# Recognition of an Arginine-Rich Helical Surface by a Two-Helix Minibinder

The target was a member of the archaeal PaREP1/PaREP8 family from Pyrobaculum; the sequence studied may be one domain of it.

Target sequence: MDTVLKELKKYWPYFASTDIAKAFHTELEKFETWLREVGTKLLAARARQAAERGNPVARDYPERYVAGLVKRGQTRILVNMFAAYLVHKGLATQYWLIRNKYVAGGESIATWLRLLRQI

The site lay mostly on helices, with a loop from Thr93 and another running from Lys101 to Ser108. Its helices were rich in arginine (Arg46, Arg53, Arg64, Arg72, Arg76, Arg99), interspersed with the aromatic rings of Tyr65 and Tyr95 and apolar residues such as Ile98 and Leu69. The second loop combined the small residues Ala104, Gly105 and Gly106 with the acidic Glu107.

The binder was a 63-residue minibinder: a flexible N-terminal segment, a first helix, a connecting loop and a second helix.

Starting binder sequence: QSLFLSGNPAMDRELDAVLDDSERQIDAYYAQGADPLVDLETEDRIDAEAVDRMDAIIARYEQ

Predicted structure:
Amino acid sequence: MDTVLKELKKYWPYFASTDIAKAFHTELEKFETWLREVGTKLLAARARQAAERGNPVARDYPERYVAGLVKRGQTRILVNMFAAYLVHKGLATQYWLIRNKYVAGGESIATWLRLLRQI
Amino acid sequence: QSLFLSGNPAMDRELDAVLDDSERQIDAYYAQGADPLVDLETEDRIDAEAVDRMDAIIARYEQ
């Protein structure tokens, strides 16, 4: 998982330019530190959750599964993880982030937030 | 329980239902043996449809 986290961090300069990162710029250093501390656990938990739900790639090849998520989502993975981090910290609500177009809705924020609450 | 916390419990329940449905669709798609490195578009489409449904819900409650 460390290799996948390194690949994800390559998108950091693009993530830092997004509207959500600018709006919450005082949280960026804390989020970066937090990502170094828990990022591997969070990615592993994402694969484990998918495996428990019946995904055979996540079950048999968890690193490949998460590498696929990162390759597909790129900068959006960091945006959604940061959004979940902000909601977890009580600095925003998911409704407010979606309503103000800081994030696309769907699976990503809810999934990361639920995983954060478990680890 | 709800991840939205909009201040309107009825709207939150509808928004939660959209997320649960999109999660079920993604799980069913991957239960068929889908490989995320091969199919890069299906999850994005399911997410985009969920966003559209949530935007419609918010618009309806905030008319």

Structures and changes in binding alike are a computational model's predictions, not observations. For the starting binder, the model gave no dependable placement on the target. Each design below was compared with the current lead, which at first was this starting binder.

## Design 1: E23N, I26L, D35H

Two mutations fell in the binder's first helix: E23N replaced an acid with a neutral amide, and I26L exchanged one apolar side chain for another. The third, D35H, replaced an acid in the connecting loop. Without a reliable pose, the contacts of the old residues could not be stated.

With E23N, I26L and D35H, the binder likely ranked below the current lead, which was retained. The new residues had no reliable placement either, so the contacts offered no explanation, and the three effects could not be separated.

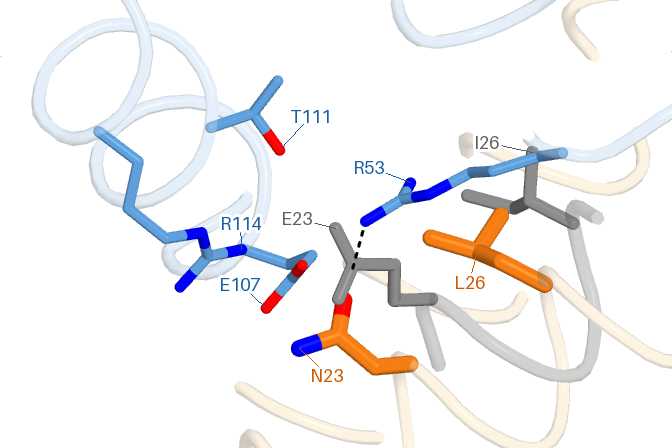
Close-up of E23N and I26L, with old side chains gray, new ones orange, and the target's Arg53, Glu107, Thr111 and Arg114 blue. Only one of the repeated predictions is pictured each time, with dashes for its possible hydrogen bonds; the text counts only contacts that most of the models share.

## Design 2: S6R, G33S

S6R placed a long cationic side chain in the binder's N-terminal segment, and G33S added a small polar group to the connecting loop. The contacts of the original Ser6 and Gly33 were again unknown.

Of the two, the current lead and the S6R, G33S variant, the better predicted binder was the current lead, and neither mutation was kept. No trustworthy contacts emerged to explain this. A surface already rich in arginine may have offered little to another positive charge, but the design did not isolate S6R.

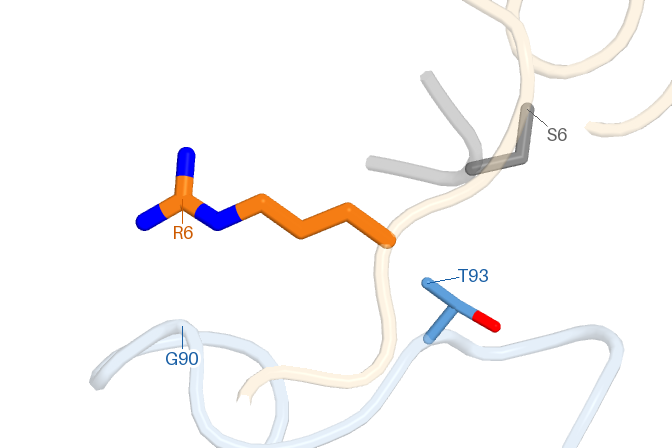
Close-up of S6R, with the old binder laid onto the new pose and the target's Gly90 and Thr93 drawn.

## Design 3: L5Y, V51L

L5Y introduced an aromatic ring into the N-terminal segment, while V51L lengthened an apolar side chain on the second helix. Neither old residue had a dependable contact.

For the L5Y, V51L variant, the interface with the target was predicted to bind better, and it became the current lead. A pose could now be read: the binder's Tyr5 lay against the target's Thr93, and its Leu51 against Ile98. Greater apolar reach at position 51 may have helped, though the two mutations were not tested apart.

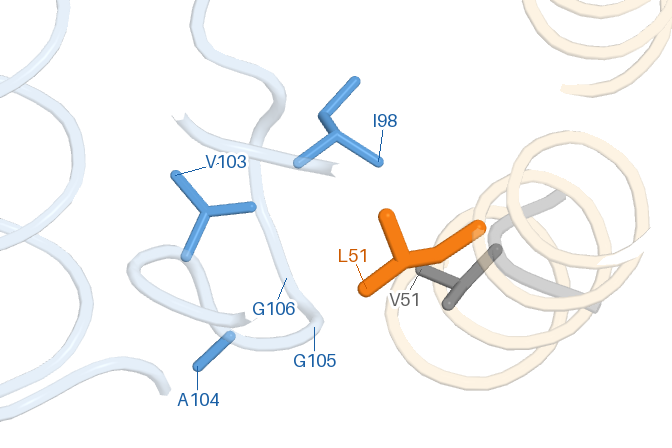
Close-up of V51L, with the target's Ile98, Val103, Ala104, Gly105 and Gly106 drawn.

## Design 4: L51A

L51A cut back the side chain that had just met the target's Ile98 from the binder's second helix.

In the presence of L51A, predicted binding appeared unaffected, and the current lead kept Leu51. The smaller Ala51 touched the target's Ala104 and Gly105 instead. Nearby, the binder's Met54 gained contact with Gly105 and Gly106, but Tyr30 lost its hydrogen bond to Tyr65, and Asp35 its salt bridge with Arg64. These gains and losses may have offset one another.

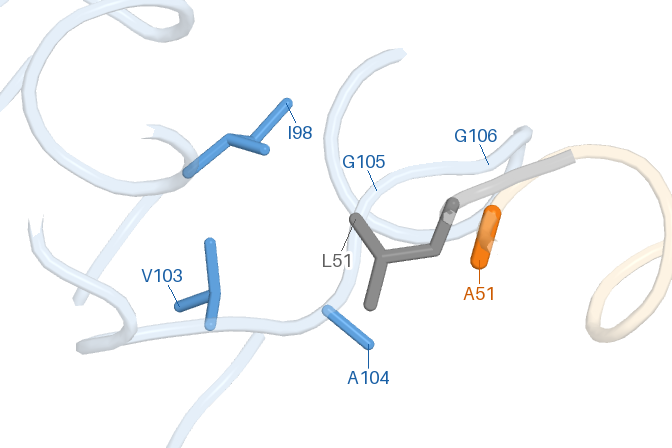
Close-up of L51A, with the target's Ile98, Val103, Ala104, Gly105 and Gly106 drawn.

## Design 5: E62M

Glu62, near the end of the binder's second helix, formed a hydrogen bond to the target's Tyr95 and a salt bridge with Arg99. E62M substituted an uncharged, apolar side chain.

E62M, compared with the current lead, was predicted to reduce affinity for the target, and Glu62 was retained. Met62 had no dependable contact. The likely reason is charge: methionine cannot form a salt bridge with Arg99.

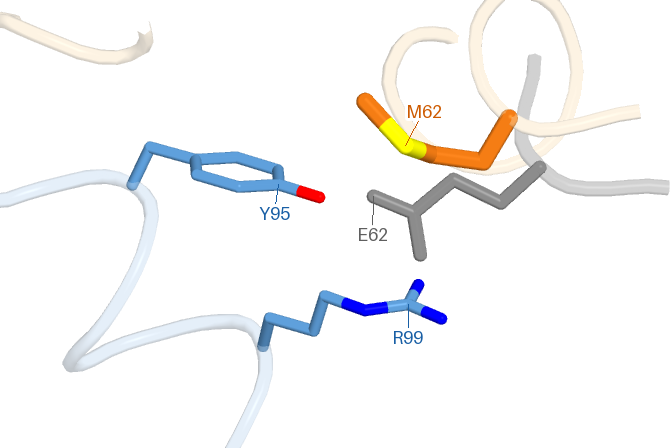
Close-up of E62M, with the target's Tyr95 and Arg99 drawn.

## Design 6: Y30W

Tyr30, on the binder's first helix, made hydrogen bonds to the target's Arg46 and Tyr65 and lay against Arg53 and Asn55. Y30W enlarged the aromatic surface and removed the phenol hydroxyl.

The predicted outcome of Y30W for engagement of the target was an improvement, and the variant became the current lead. Trp30 kept contact with Arg53 and Asn55 and added Ala50, while its predecessor's hydrogen bonds disappeared. Elsewhere, the binder's Glu43 lost its salt bridge with Arg46. The broader aromatic surface probably outweighed these polar losses.

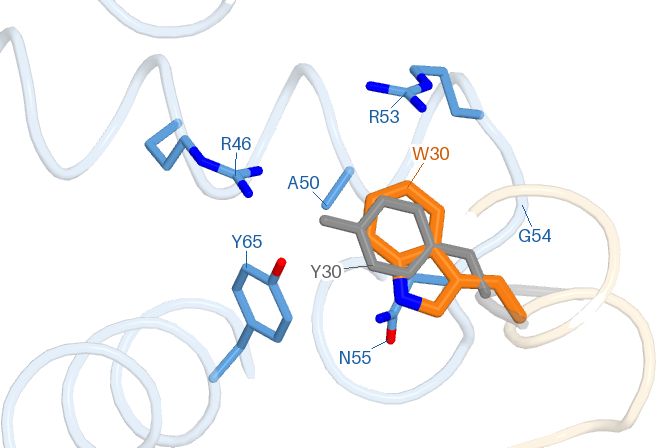
Close-up of Y30W, with the target's Arg46, Ala50, Arg53, Gly54, Asn55 and Tyr65 drawn.

## Design 7: F4M, P36A, E43D, L51F

Four mutations were combined. In the N-terminal segment, Phe4 packed against the target's Gln94 and Ile98 and shared a backbone hydrogen bond with Tyr95; F4M made it flexible. P36A trimmed a loop proline resting on Tyr65. On the second helix, E43D shortened an acid near Tyr65 and Leu69, and L51F put a ring in place of a leucine that touched Ile98, Ala104, Gly105 and Gly106.

With these four mutations, the binder likely ranked below the current lead, which stood. Met4 preserved the backbone bond, but Ala36 lost steady contact, Asp43 moved towards Arg72 and Arg76, and Phe51 exchanged Gly106 for Val103. The whole pose shifted, so no single mutation could be held responsible.

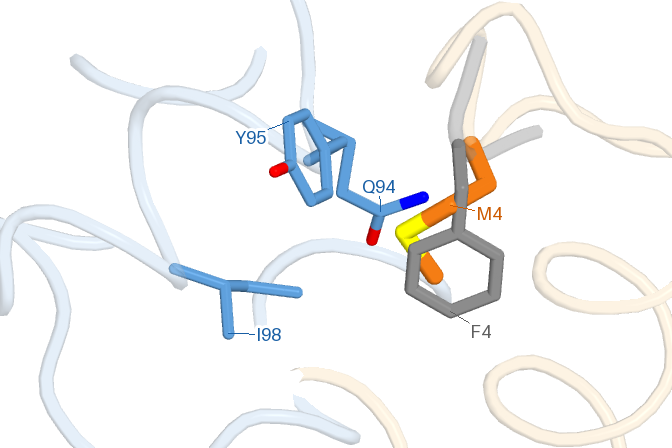
Close-up of F4M, with the target's Gln94, Tyr95 and Ile98 drawn.

## Design 8: L40P

Leu40, in the loop just before the binder's second helix, rested on the target's Arg72. L40P exchanged it for a more rigid apolar residue.

Of the two, the current lead and the L40P variant, the better predicted binder was neither; Leu40 remained in the lead. Pro40 made the same contact with Arg72, consistent with the unchanged result.

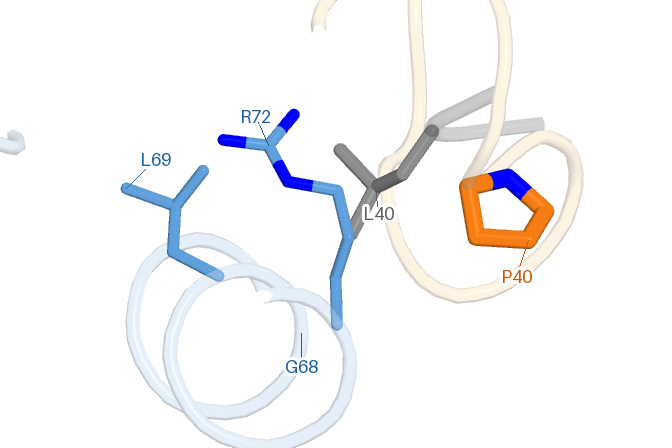
Close-up of L40P, with the target's Gly68, Leu69 and Arg72 drawn.

## Design 9: S22K, A34H, M54T

S22K put a cation on the first helix, where Ser22 had only grazed the target's Glu107. A34H enlarged a loop residue lying loosely near Asn55, Pro56 and Val57. M54T shortened a second-helix side chain that packed on Ile98 and Gly106.

For the S22K, A34H, M54T variant, the interface with the target was predicted to bind worse, and the lead was unchanged. Lys22 gained a hydrogen bond to the backbone of Gly106, but Thr54 lost contact with Gly106, and the binder's Trp30 came away from Ala50 and Arg53. Loss of apolar contact may have contributed; the responsible mutation remained unresolved.

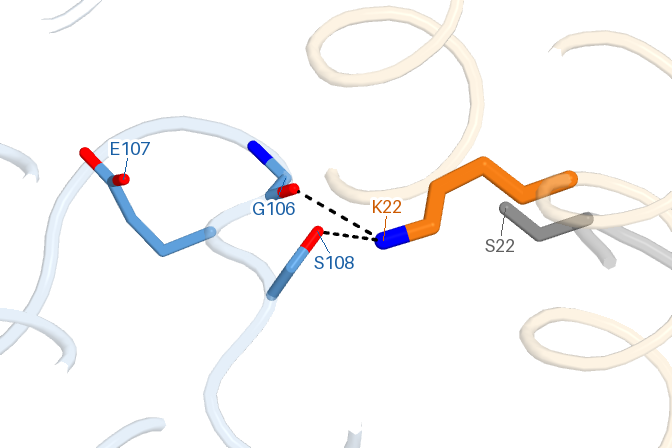
Close-up of S22K, with the target's Gly106, Glu107 and Ser108 drawn.

## Design 10: L37E

Leu37, in the connecting loop, packed on the target's Arg64 and Gly68. L37E replaced this apolar side chain with an acid.

In the presence of L37E, predicted binding appeared diminished, and Leu37 was kept. Glu37 did form a salt bridge with Arg64, and the binder's Glu43 gained one with Arg46. The new charge pairs evidently did not compensate, perhaps because apolar packing was lost.

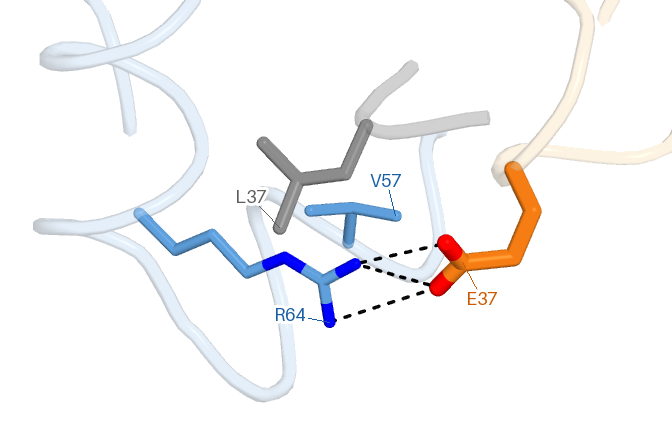
Close-up of L37E, with the old binder laid onto the new pose and the target's Val57 and Arg64 drawn.

## Design 11: Y5L, D47N, E62Y

Y5L removed the ring that lay on the target's Thr93. On the second helix, D47N neutralized an acid that made hydrogen bonds to Gly106, Glu107 and Ser108 while sitting close to the like charge of Glu107. E62Y removed the acid paired with Arg99.

Y5L, D47N and E62Y together, compared with the current lead, were predicted to reduce affinity for the target greatly, and none was adopted. All three new residues lacked a dependable placement. Loss of the charge opposite Arg99 may have contributed, but the combination did not isolate it.

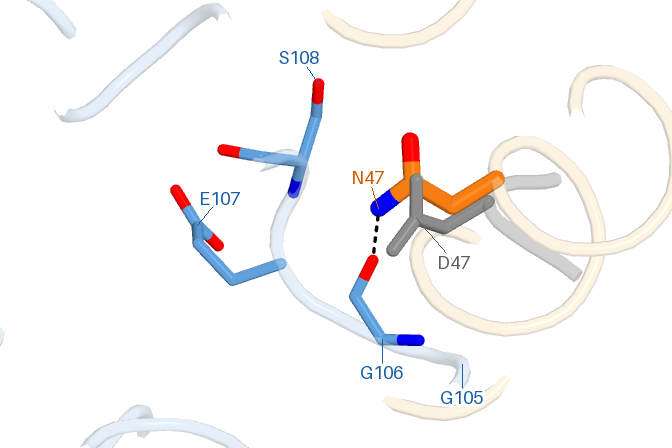
Close-up of D47N, with the target's Gly105, Gly106, Glu107 and Ser108 drawn.

## Design 12: F4S

F4S tested position 4 alone. Phe4 packed on the target's Gln94 and Ile98 and shared a backbone hydrogen bond with Tyr95; serine is small and polar.

The predicted outcome of F4S for engagement of the target was a large loss, and Phe4 stayed. Ser4 had no reliable contact. The likely cause was removal of the large apolar ring that had rested on Ile98.

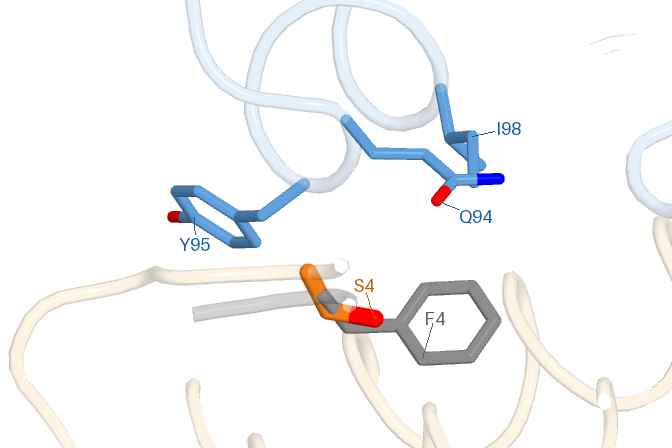
Close-up of F4S, with the target's Gln94, Tyr95 and Ile98 drawn.

## Design 13: I26W

Ile26, on the binder's first helix, made only slight contact with the target's Arg53. I26W introduced a much larger aromatic side chain.

With I26W, the binder likely ranked far below the current lead, which remained in place. Trp26 packed on Glu107, while the binder's Trp30 gave up Ala50 and took up Tyr65. These modest rearrangements did not account for so large a loss; the added bulk may simply have been poorly tolerated.

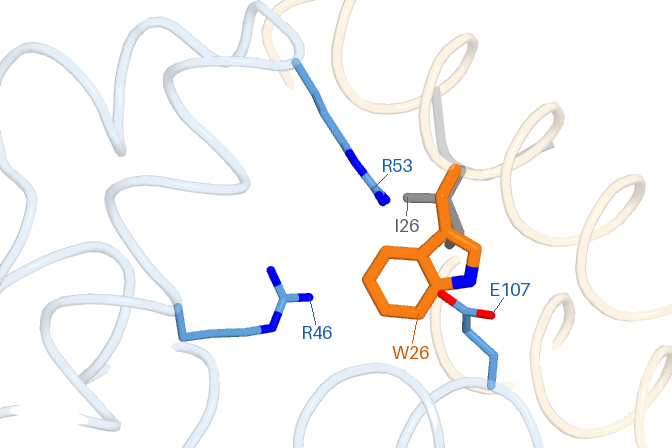
Close-up of I26W, with the target's Arg46, Arg53 and Glu107 drawn.

## Design 14: L51F

L51F tested the phenylalanine of Design 7 by itself. Leu51 packed on the target's Ile98, Ala104, Gly105 and Gly106.

Of the two, the current lead and the L51F variant, the better predicted binder was the current lead, so Leu51 was retained. Phe51 gained Val103 and lost Gly106, and the binder's Phe4 lost its backbone hydrogen bond with Tyr95. The larger ring may have fitted less well here, despite its apolar character.

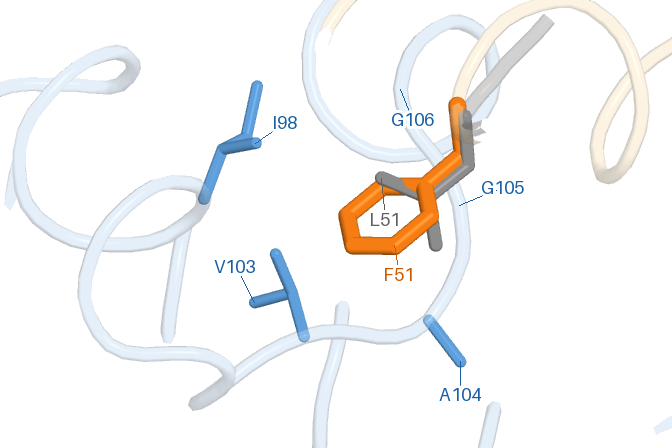
Close-up of L51F, with the target's Ile98, Val103, Ala104, Gly105 and Gly106 drawn.

## Design 15: F4Y, A34L

F4Y added a hydroxyl to the ring that packed on the target's Gln94 and Ile98. A34L enlarged a loop residue that only grazed Asn55, Pro56 and Val57.

For the F4Y, A34L variant, the interface with the target was predicted to bind far worse, and the lead was not replaced. Neither new residue had a dependable placement. A polar hydroxyl in an apolar contact is one possible cause, the extra bulk at position 34 another.

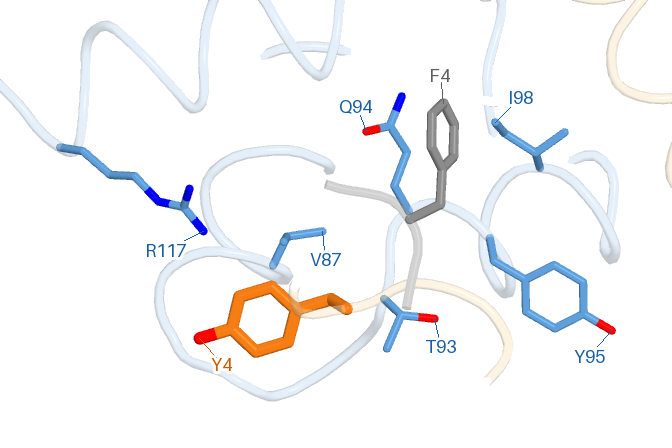
Close-up of F4Y, with the variant laid onto the earlier design's pose and the target's Val87, Thr93, Gln94, Tyr95, Ile98 and Arg117 drawn.

## Design 16: L40P, D44Y, D47N

L40P returned, again replacing the leucine on the target's Arg72. On the second helix, D44Y exchanged an acid in salt bridges with Arg72 and Arg76 for an aromatic residue. D47N again neutralized the acid that bonded to Gly106, Glu107 and Ser108.

In the presence of L40P, D44Y and D47N, predicted binding appeared greatly enhanced, and all three entered the current lead. Tyr44 packed on Arg72, Arg76 and Gly106 and made a hydrogen bond to Arg76. Asn47 retained a hydrogen bond to the backbone of Gly106, without a negative charge beside Glu107. Since L40P alone had been neutral, the gain probably involved D44Y, D47N or both.

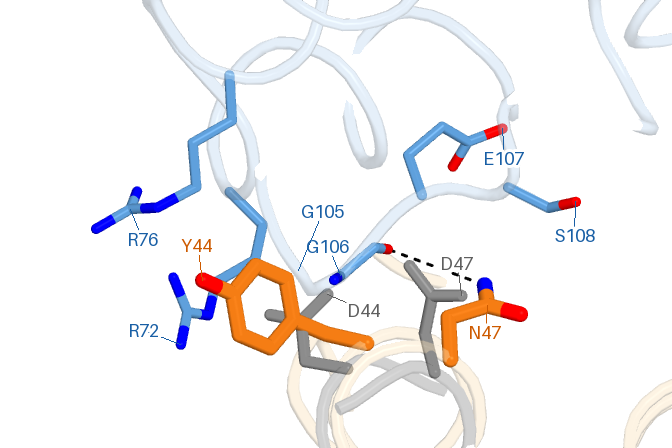
Close-up of D47N and D44Y, with the target's Arg72, Arg76, Gly105, Gly106, Glu107 and Ser108 drawn.

## Design 17: M11L, E23T, A34G, L37F

On the first helix, M11L altered an apolar residue packed on the target's Tyr95, and E23T removed an acid in a salt bridge with Arg114. In the loop, A34G trimmed a residue whose backbone bonded to Asn55, and L37F enlarged the apolar side chain on Arg64 and Gly68.

M11L, E23T, A34G and L37F together, compared with the current lead, were predicted to enhance affinity for the target, and the variant became the new lead. Leu11, Gly34 and Phe37 kept their predecessors' contacts, while Thr23 only grazed Arg53. The binder's Trp30 added Gln49 and a backbone hydrogen bond to Asn55. A larger ring on Arg64 may have helped, but the four contributions were not separated.

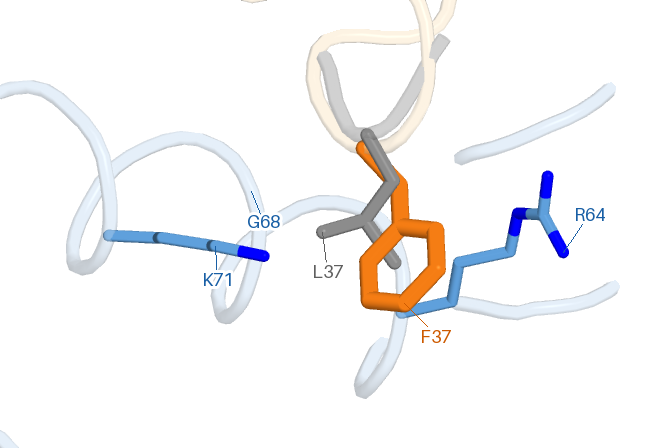
Close-up of L37F, with the target's Arg64, Gly68 and Lys71 drawn.

## The best design

Design 17 was the overall best, predicted to bind far better than the starting binder, through an interface modelled with confidence.

Final binder sequence: QSLFYSGNPALDRELDAVLDDSTRQIDAYWAQGGDPFVDPETEYRINAEALDRMDAIIARYEQ

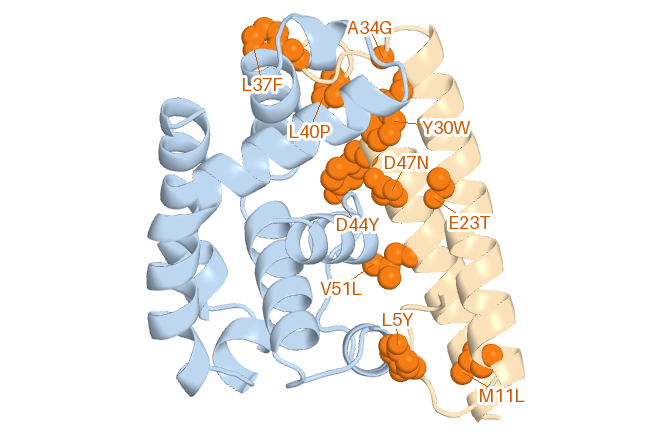
The whole final complex, with the target pale blue, the binder pale orange, and the side chains that differ from the start shown as orange spheres.

## What this target wants from a binder

The predictions favored apolar anchors set among well-placed charges. At binder position 4, phenylalanine against the target's Gln94 and Ile98 was the clearest requirement: serine alone was very costly, and methionine and tyrosine appeared only in combinations that lost. Position 30 favored a broad aromatic residue, tryptophan over tyrosine, against Ala50, Arg53 and Asn55. Position 37 favored an apolar side chain on Arg64 and Gly68; glutamate was worse even with a salt bridge, while phenylalanine arrived within a successful group.

Position 51 favored a modest apolar residue near Ile98. Leucine and alanine were predicted to be equivalent, whereas phenylalanine was worse. Position 26 did not tolerate tryptophan, and position 40 accepted leucine or proline equally.

Charge had to be placed selectively. Glutamate at position 62 suited Tyr95 and Arg99, and its replacement by methionine was unfavorable. In the final model, acids at positions 27, 35, 41, 43 and 55 also paired with basic target residues, although none was tested alone. Near Arg72, Arg76 and Glu107, by contrast, tyrosine at 44 and asparagine at 47 accompanied the large gain. Their separate shares are unknown, and asparagine 47 had also appeared in a losing combination.

The predictions therefore advise against polar replacements at the apolar anchors, excess bulk at positions 26 and 51, and loss of the acid facing Arg99.